Mutations in a minibinder for a Nocardiopsis septum formation family protein

The surface covered by the binder was a patch of helices, short strands and loops, where methionines lay among aromatic and polar side chains. It belonged to a septum formation family protein from Nocardiopsis, and the sequence used may represent one domain.

Target sequence: MFGEGELSVGDCLPYDGTAFAMMAEREALASEAVDCSQEHGTEVFHVETLPSGEYPGMRELMNTAAQTCEGGTFEDFVGTEYHRSELYASVSIPSATLWEEQGDRSLYCVAHAPGGNVTGSLEDANR

Starting binder, 78 residues: NKFREYLFREVMKKLKEELPKAVEEAKKVDDEDDKVLIAMKYVQKVDENLKNEDVKKFLQKHPHFFVLKLFELVMEKL

All structures and outcomes came from computer prediction, and none was confirmed by experiment. The binder faced the target with its second and third helices. Each variant was built on and compared with the reference, the best design up to that point, beginning with the starting binder.

1. The binder received glycine in place of Glu32 and lysine in place of Asp33. In its second helix, Glu32 had formed a salt bridge with target Arg59, while Asp33 lay against target Met58 and hydrogen-bonded to its backbone. The modelled interface deteriorated sharply. The binder adopted a different pose, with Lys33 bonding to the backbone of target Tyr82, Ser85 and Leu87. Losing both acids probably removed an anchor, though their effects were not separated.

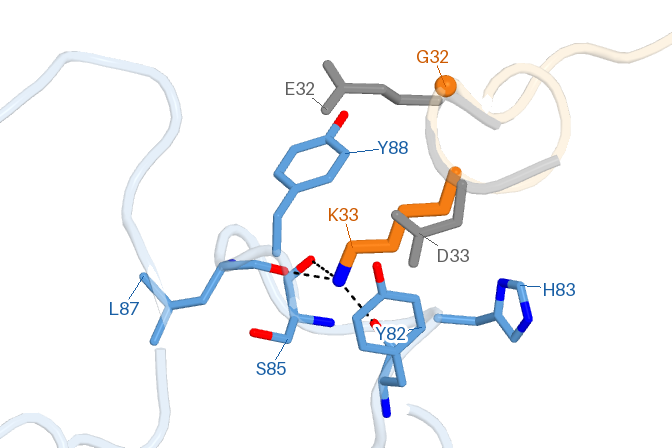
Glycine and lysine (orange) in place of binder Glu32 and Asp33 (gray, old binder laid onto the new pose), with target Tyr82, His83, Ser85, Leu87 and Tyr88 (blue). These views use one predicted model apiece and draw its polar contacts as dashes; the discussion ignores those that don't recur across predictions.

2. Phenylalanine went in place of Leu68, which rested on target Arg59, Met62 and Asn63 from the binder's third helix. The calculation strongly disfavored it. The ring kept the same partners, but binder His64 lost contact with target Ser90, suggesting that the added bulk disturbed the neighboring fit.

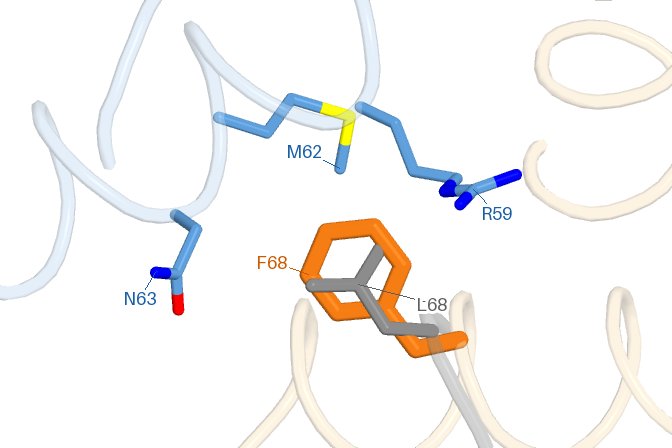
Phenylalanine in place of binder Leu68, with target Arg59, Met62 and Asn63.

3. This variant had phenylalanine in place of both Val36 and Gln60, binder residues that touched target Met58 and Tyr88, respectively. The pair was predicted to be tolerated, without gain, and was not kept. Phe36 also reached target Arg59 and Met62, Phe60 stayed on Tyr88, and binder His64 bonded to target Glu70. These gains may have been offset by binder Glu32 losing its salt bridge and Val67 leaving target Met62.

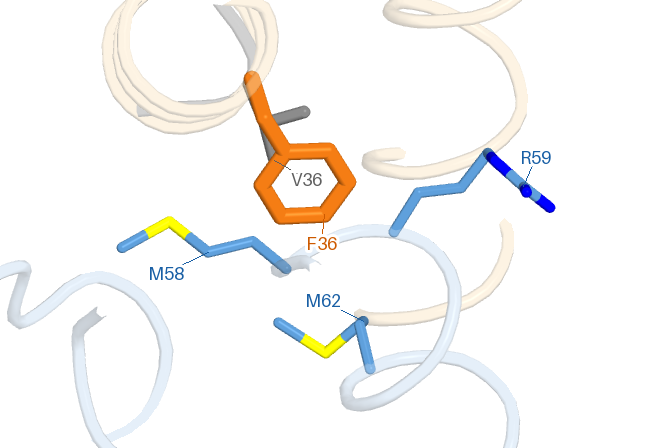
Phenylalanine in place of binder Val36, with target Met58, Arg59 and Met62.

4. Glutamate in place of binder Asp33 lengthened the acid that bonded to the backbone of target Met58. By the model, this variant was less likely to bind. Glu33 kept the bond and also touched target Gly57, so lost contacts did not explain the result. The longer side chain perhaps fitted the site less comfortably.

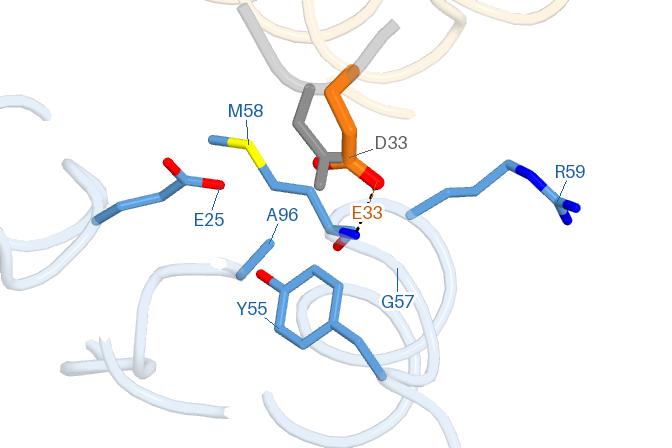
Glutamate in place of binder Asp33, with target Tyr55, Gly57, Met58, Arg59 and Ala96.

5. Isoleucine in place of binder Asp33 put a branched hydrocarbon at the same contact with target Met58. The mutation was computed to be highly unfavorable, and the binder could not be placed reliably. Isoleucine's side chain cannot hydrogen-bond, which suggested that this site needed a polar group of suitable reach.

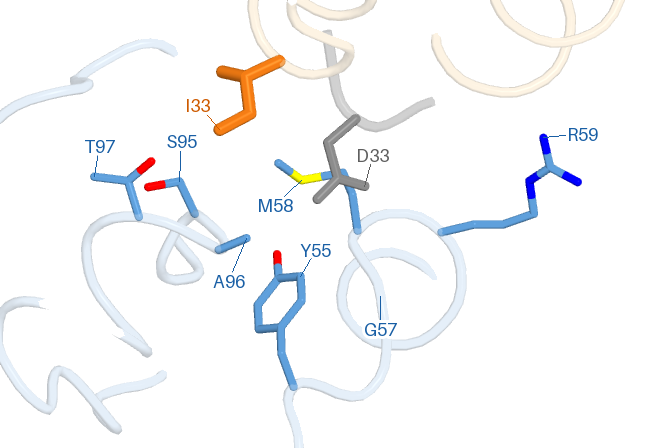
Isoleucine in place of binder Asp33, with target Tyr55, Gly57, Met58, Arg59 and Ala96.

6. The binder was given glutamate in place of Gln60, a third-helix residue lying against target Tyr88. The modelled interface improved, and this variant became the reference. Glu60 lay against the same ring, so the contacts offered no clear explanation.

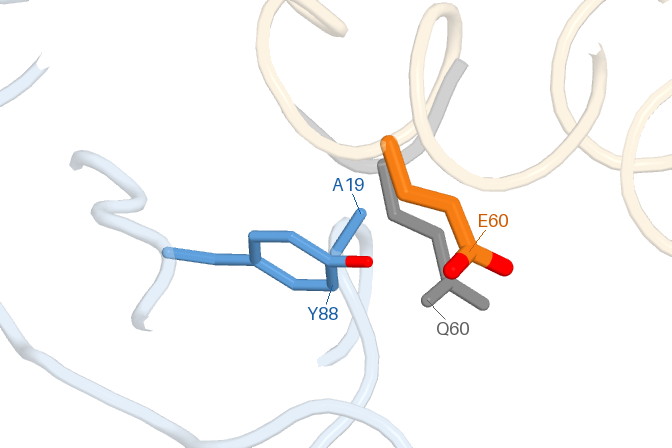
Glutamate in place of binder Gln60, with target Ala19 and Tyr88.

7. Methionine in place of Gln44 came with tyrosine in place of His64. Binder Gln44 had touched target Phe20 in the reference, and His64 sat on target Met62, Ala66, Ser90 and Val91. The pair was predicted to be advantageous and was carried forward. Tyr64 kept those partners and hydrogen-bonded to the backbone of Val91, Met44 made no lasting contact, and binder Val36 reached target Met62. A ring covering nonpolar surface while bonding to a strand was a plausible cause, but neither mutation was tested alone.

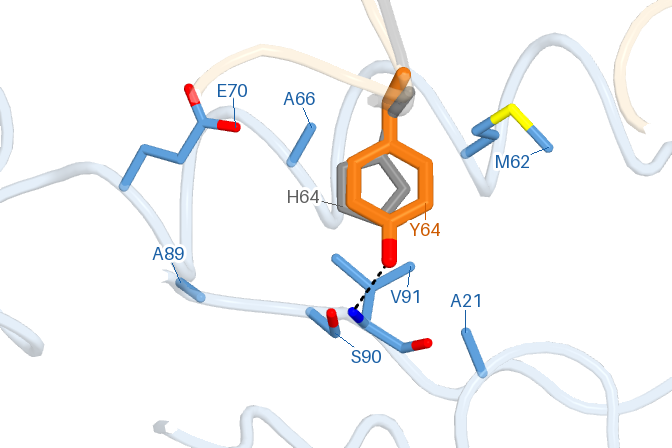
Tyrosine in place of binder His64, with target Met62, Ala66, Ser90 and Val91.

8. Phenylalanine was put in place of both Met40 and Leu68 of the binder. Met40 had touched target Met22, and Leu68 target Arg59, Met62 and Asn63. The calculation disfavored the variant. Phe40 added target Ala21 and Phe68 kept the leucine's partners, but binder Val67 left target Met62. Given variant 2, crowding at position 68 was a likely contributor.

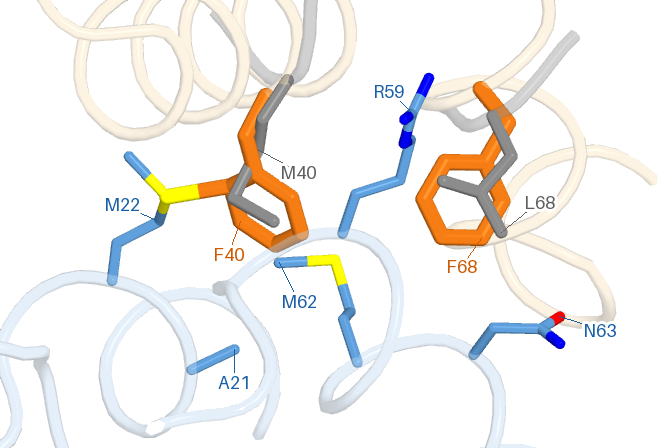
Phenylalanine in place of binder Met40 and Leu68, with target Ala21, Met22, Arg59, Met62 and Asn63.

9. Aspartate in place of binder Glu32 shortened the acid paired with target Arg59. The modelled interface was about as good as before, and the reference stood. Asp32 had no stable partner, and binder Glu60 lost a hydrogen bond that it made to target Tyr88 in the reference. The salt bridge seemed dispensable, pointing to position 33 as the larger problem in variant 1.

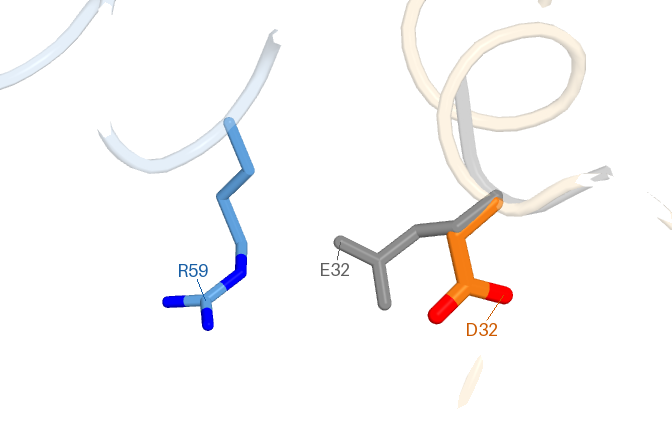
Aspartate in place of binder Glu32, with target Arg59.

10. The binder took leucine in place of Met44, which lacked a regular partner, and isoleucine in place of Leu68, which lay on target Arg59, Met62 and Asn63. The calculation was indifferent, and neither was retained. Leu44 touched target Thr18, while Ile68 kept only Asn63. Position 68 apparently accepted a side chain of leucine's size more readily than a ring.

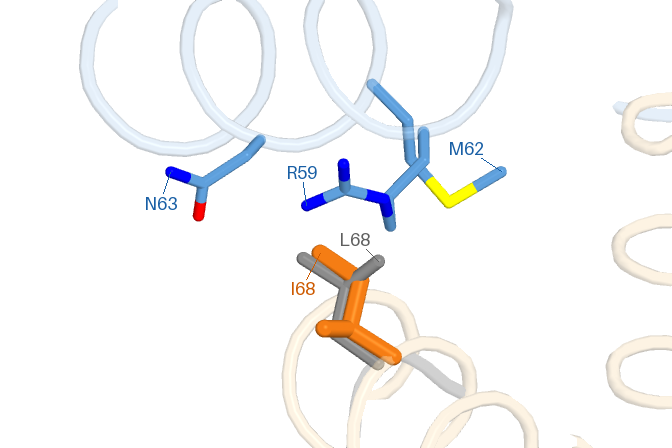
Isoleucine in place of binder Leu68, with target Arg59, Met62 and Asn63.

11. Tyrosine in place of binder Phe71 added a hydroxyl to the ring resting on target Arg59. The mutation was computed to be neutral and was left behind. Tyr71 lay on the same arginine, and its hydroxyl found no bonding partner on the target.

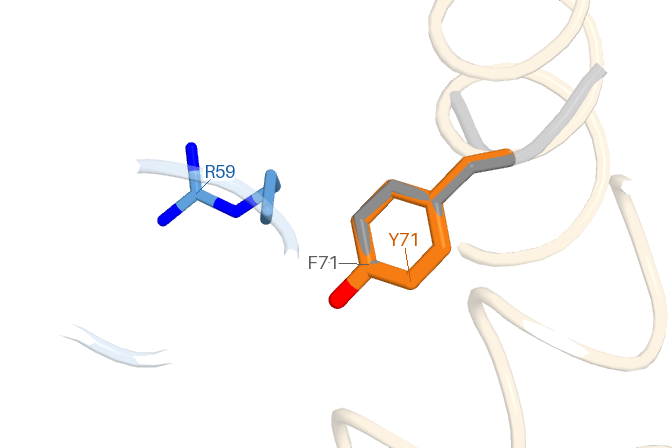
Tyrosine in place of binder Phe71, with target Arg59.

12. Lysine in place of Asp33 was combined with tyrosine in place of Leu37. Both original binder residues touched target Met58, the aspartate also bonding to its backbone. The pair was predicted to be severely damaging. The pose shifted, Lys33 again bonded to the backbone of target Tyr82, Ser85 and Leu87, and Tyr37 had no persistent contact. Binder Glu32 and Val36 both left target Arg59. The resemblance to variant 1 implicated the lysine, without clearing the tyrosine.

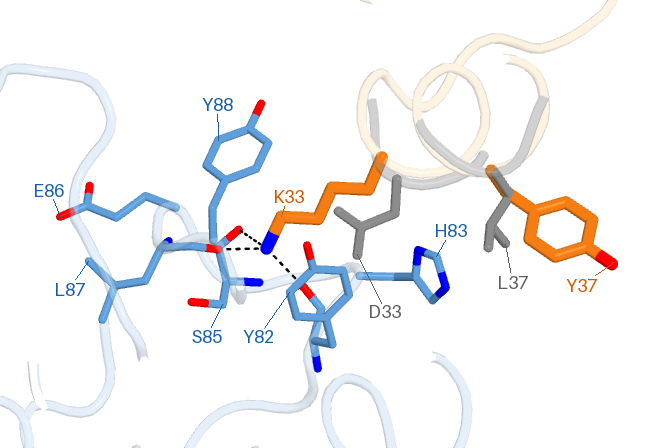
Lysine and tyrosine in place of binder Asp33 and Leu37, the old binder laid onto the new pose, with target Tyr82, His83, Ser85, Leu87 and Tyr88.

13. This binder carried glutamate in place of Asp33 and valine in place of Glu60, residues that had hydrogen-bonded to the target's Met58 backbone and Tyr88, respectively. The modelled interface deteriorated. Glu33 still touched Met58 but bonded to the backbone of target Ala96 instead, and Val60 met Tyr88 without a hydrogen bond. As in variant 4, the longer acid may have fitted poorly, while valine's share remained unknown.

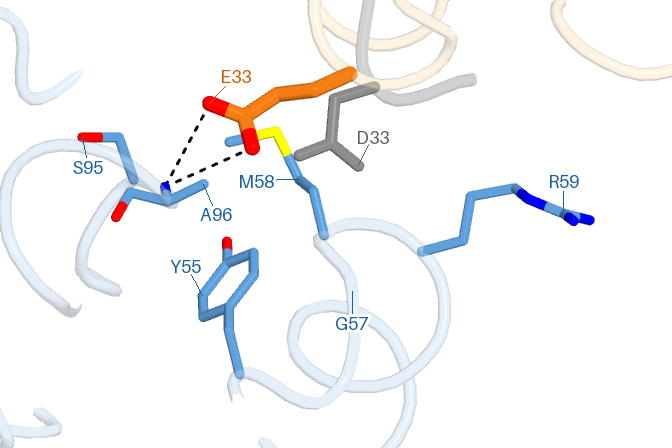
Glutamate in place of binder Asp33, with target Met58, Ser95 and Ala96.

14. Glutamine in place of binder Phe71 exchanged the ring on target Arg59 for an amide. By the model, binding was about equally likely, so the reference stayed. Gln71 touched and hydrogen-bonded to the arginine, while binder Glu32 lost its salt bridge. An aromatic group appeared unnecessary here.

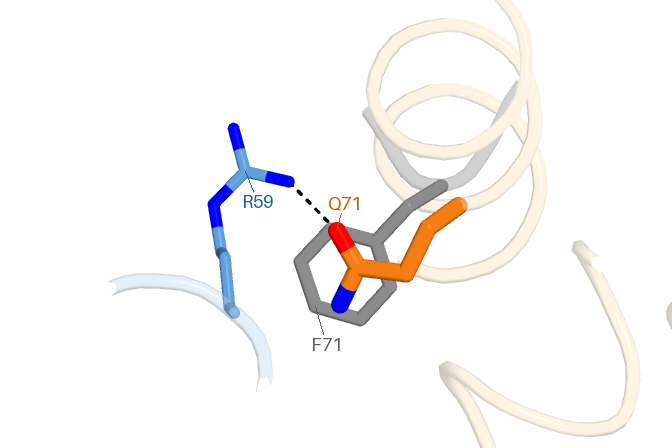
Glutamine in place of binder Phe71, with target Arg59.

15. The binder received aspartate in place of Glu60, the partner of target Tyr88, and valine in place of Tyr64, which covered target Met62, Ala66, Ser90 and Val91. The pair was predicted to be tolerated but was not adopted. Asp60 touched target Ala19 and Tyr88, and Val64 kept all its predecessor's partners except Ser90. The hydrogen bonds to Tyr88 and the Val91 backbone both vanished, which cautioned against crediting them for earlier gains.

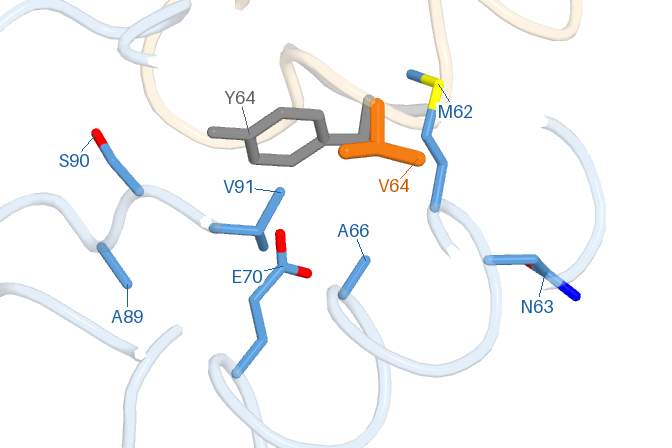
Valine in place of binder Tyr64, with target Met62, Ala66, Ser90 and Val91.

16. Glutamine in place of Lys57 accompanied arginine in place of Glu60. Binder Lys57 had only grazed target Tyr88, whereas Glu60 lay against it and bonded to it. The modelled interface held level, and the reference was unchanged. Gln57 stayed marginal and Arg60 rested on the ring, suggesting that position 60 did not require a negative charge.

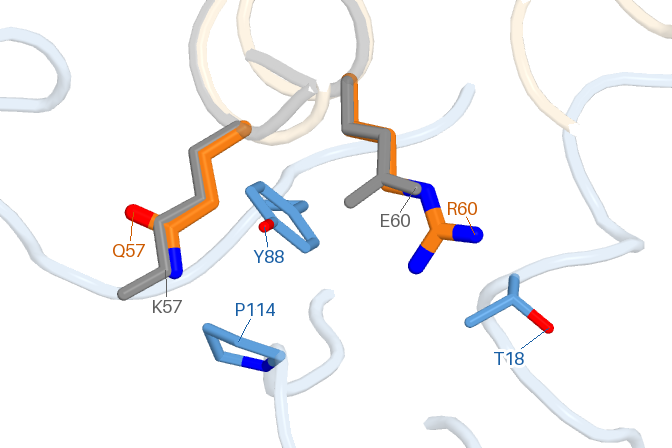
Glutamine and arginine in place of binder Lys57 and Glu60, with target Thr18, Tyr88 and Pro114.

17. Isoleucine went in place of Pro63 and aspartate in place of Glu72, two residues of the binder's third helix without consistent target contacts. The calculation favored the variant, which became the reference. Asp72 formed a salt bridge with target Arg59 as binder Glu32 lost its own. Binder Asp33 gained a hydrogen bond to target Tyr55, and binder Met40 and Lys61 reached target Ala19 and His83, respectively, though binder Val67 left target Met62. Ile63 stayed clear of the target, but removing proline may have steadied the helix. Either mutation could have been responsible.

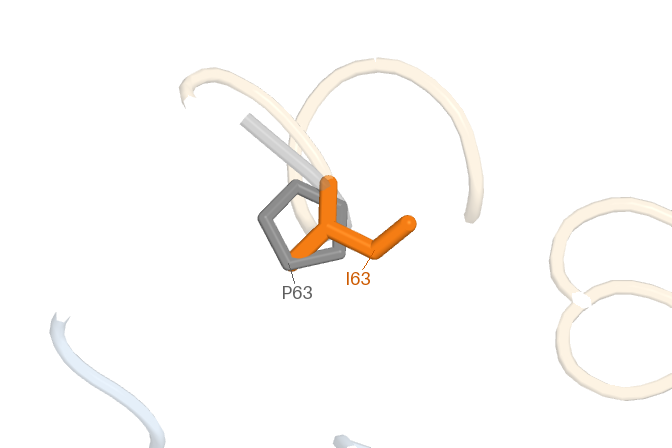
Isoleucine in place of binder Pro63, with no target residue near enough to be drawn.

Variant 17 was the best design overall, carrying Met44, Glu60, Ile63, Tyr64 and Asp72. By the model it was far more likely to bind than the starting binder, and its interface was predicted with confidence.

Final binder: NKFREYLFREVMKKLKEELPKAVEEAKKVDDEDDKVLIAMKYVMKVDENLKNEDVKKFLEKHIYFFVLKLFDLVMEKL

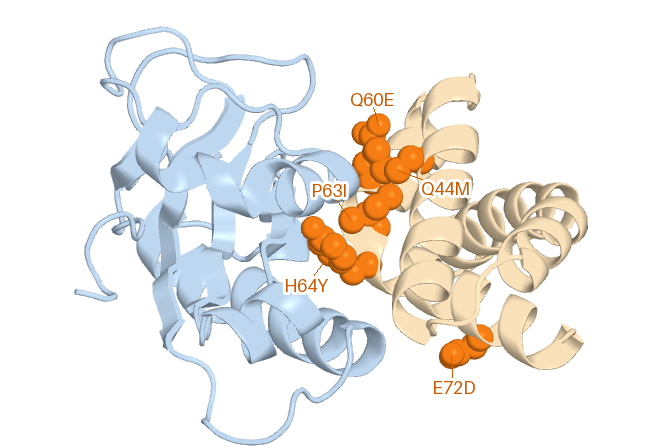
The final complex, with the target pale blue, the binder pale orange and the side chains that differ from the start as orange spheres.

The predictions favored, most clearly, aspartate at binder position 33, bonding to the target's Met58 backbone and Tyr55. They favored nonpolar cover for target Met58 and Met62, supplied by binder Val36, Leu37, Met40, Tyr64 and Leu68, with a medium-sized aliphatic side chain at 68. Binder Lys61 bonded to the backbone of target Tyr82, Ser85 and Leu87 in both the starting and final designs, but was never varied.

Elsewhere the predictions allowed more choice. Glutamate beat glutamine at binder position 60, beside target Tyr88, although aspartate and arginine there, and valine at 64, were tolerated within paired mutations. Target Arg59 accepted a ring or an amide at binder position 71, and the best design paired it with Asp72. What the calculations advised against was glutamate, isoleucine or lysine in place of binder Asp33, and phenylalanine in place of binder Leu68.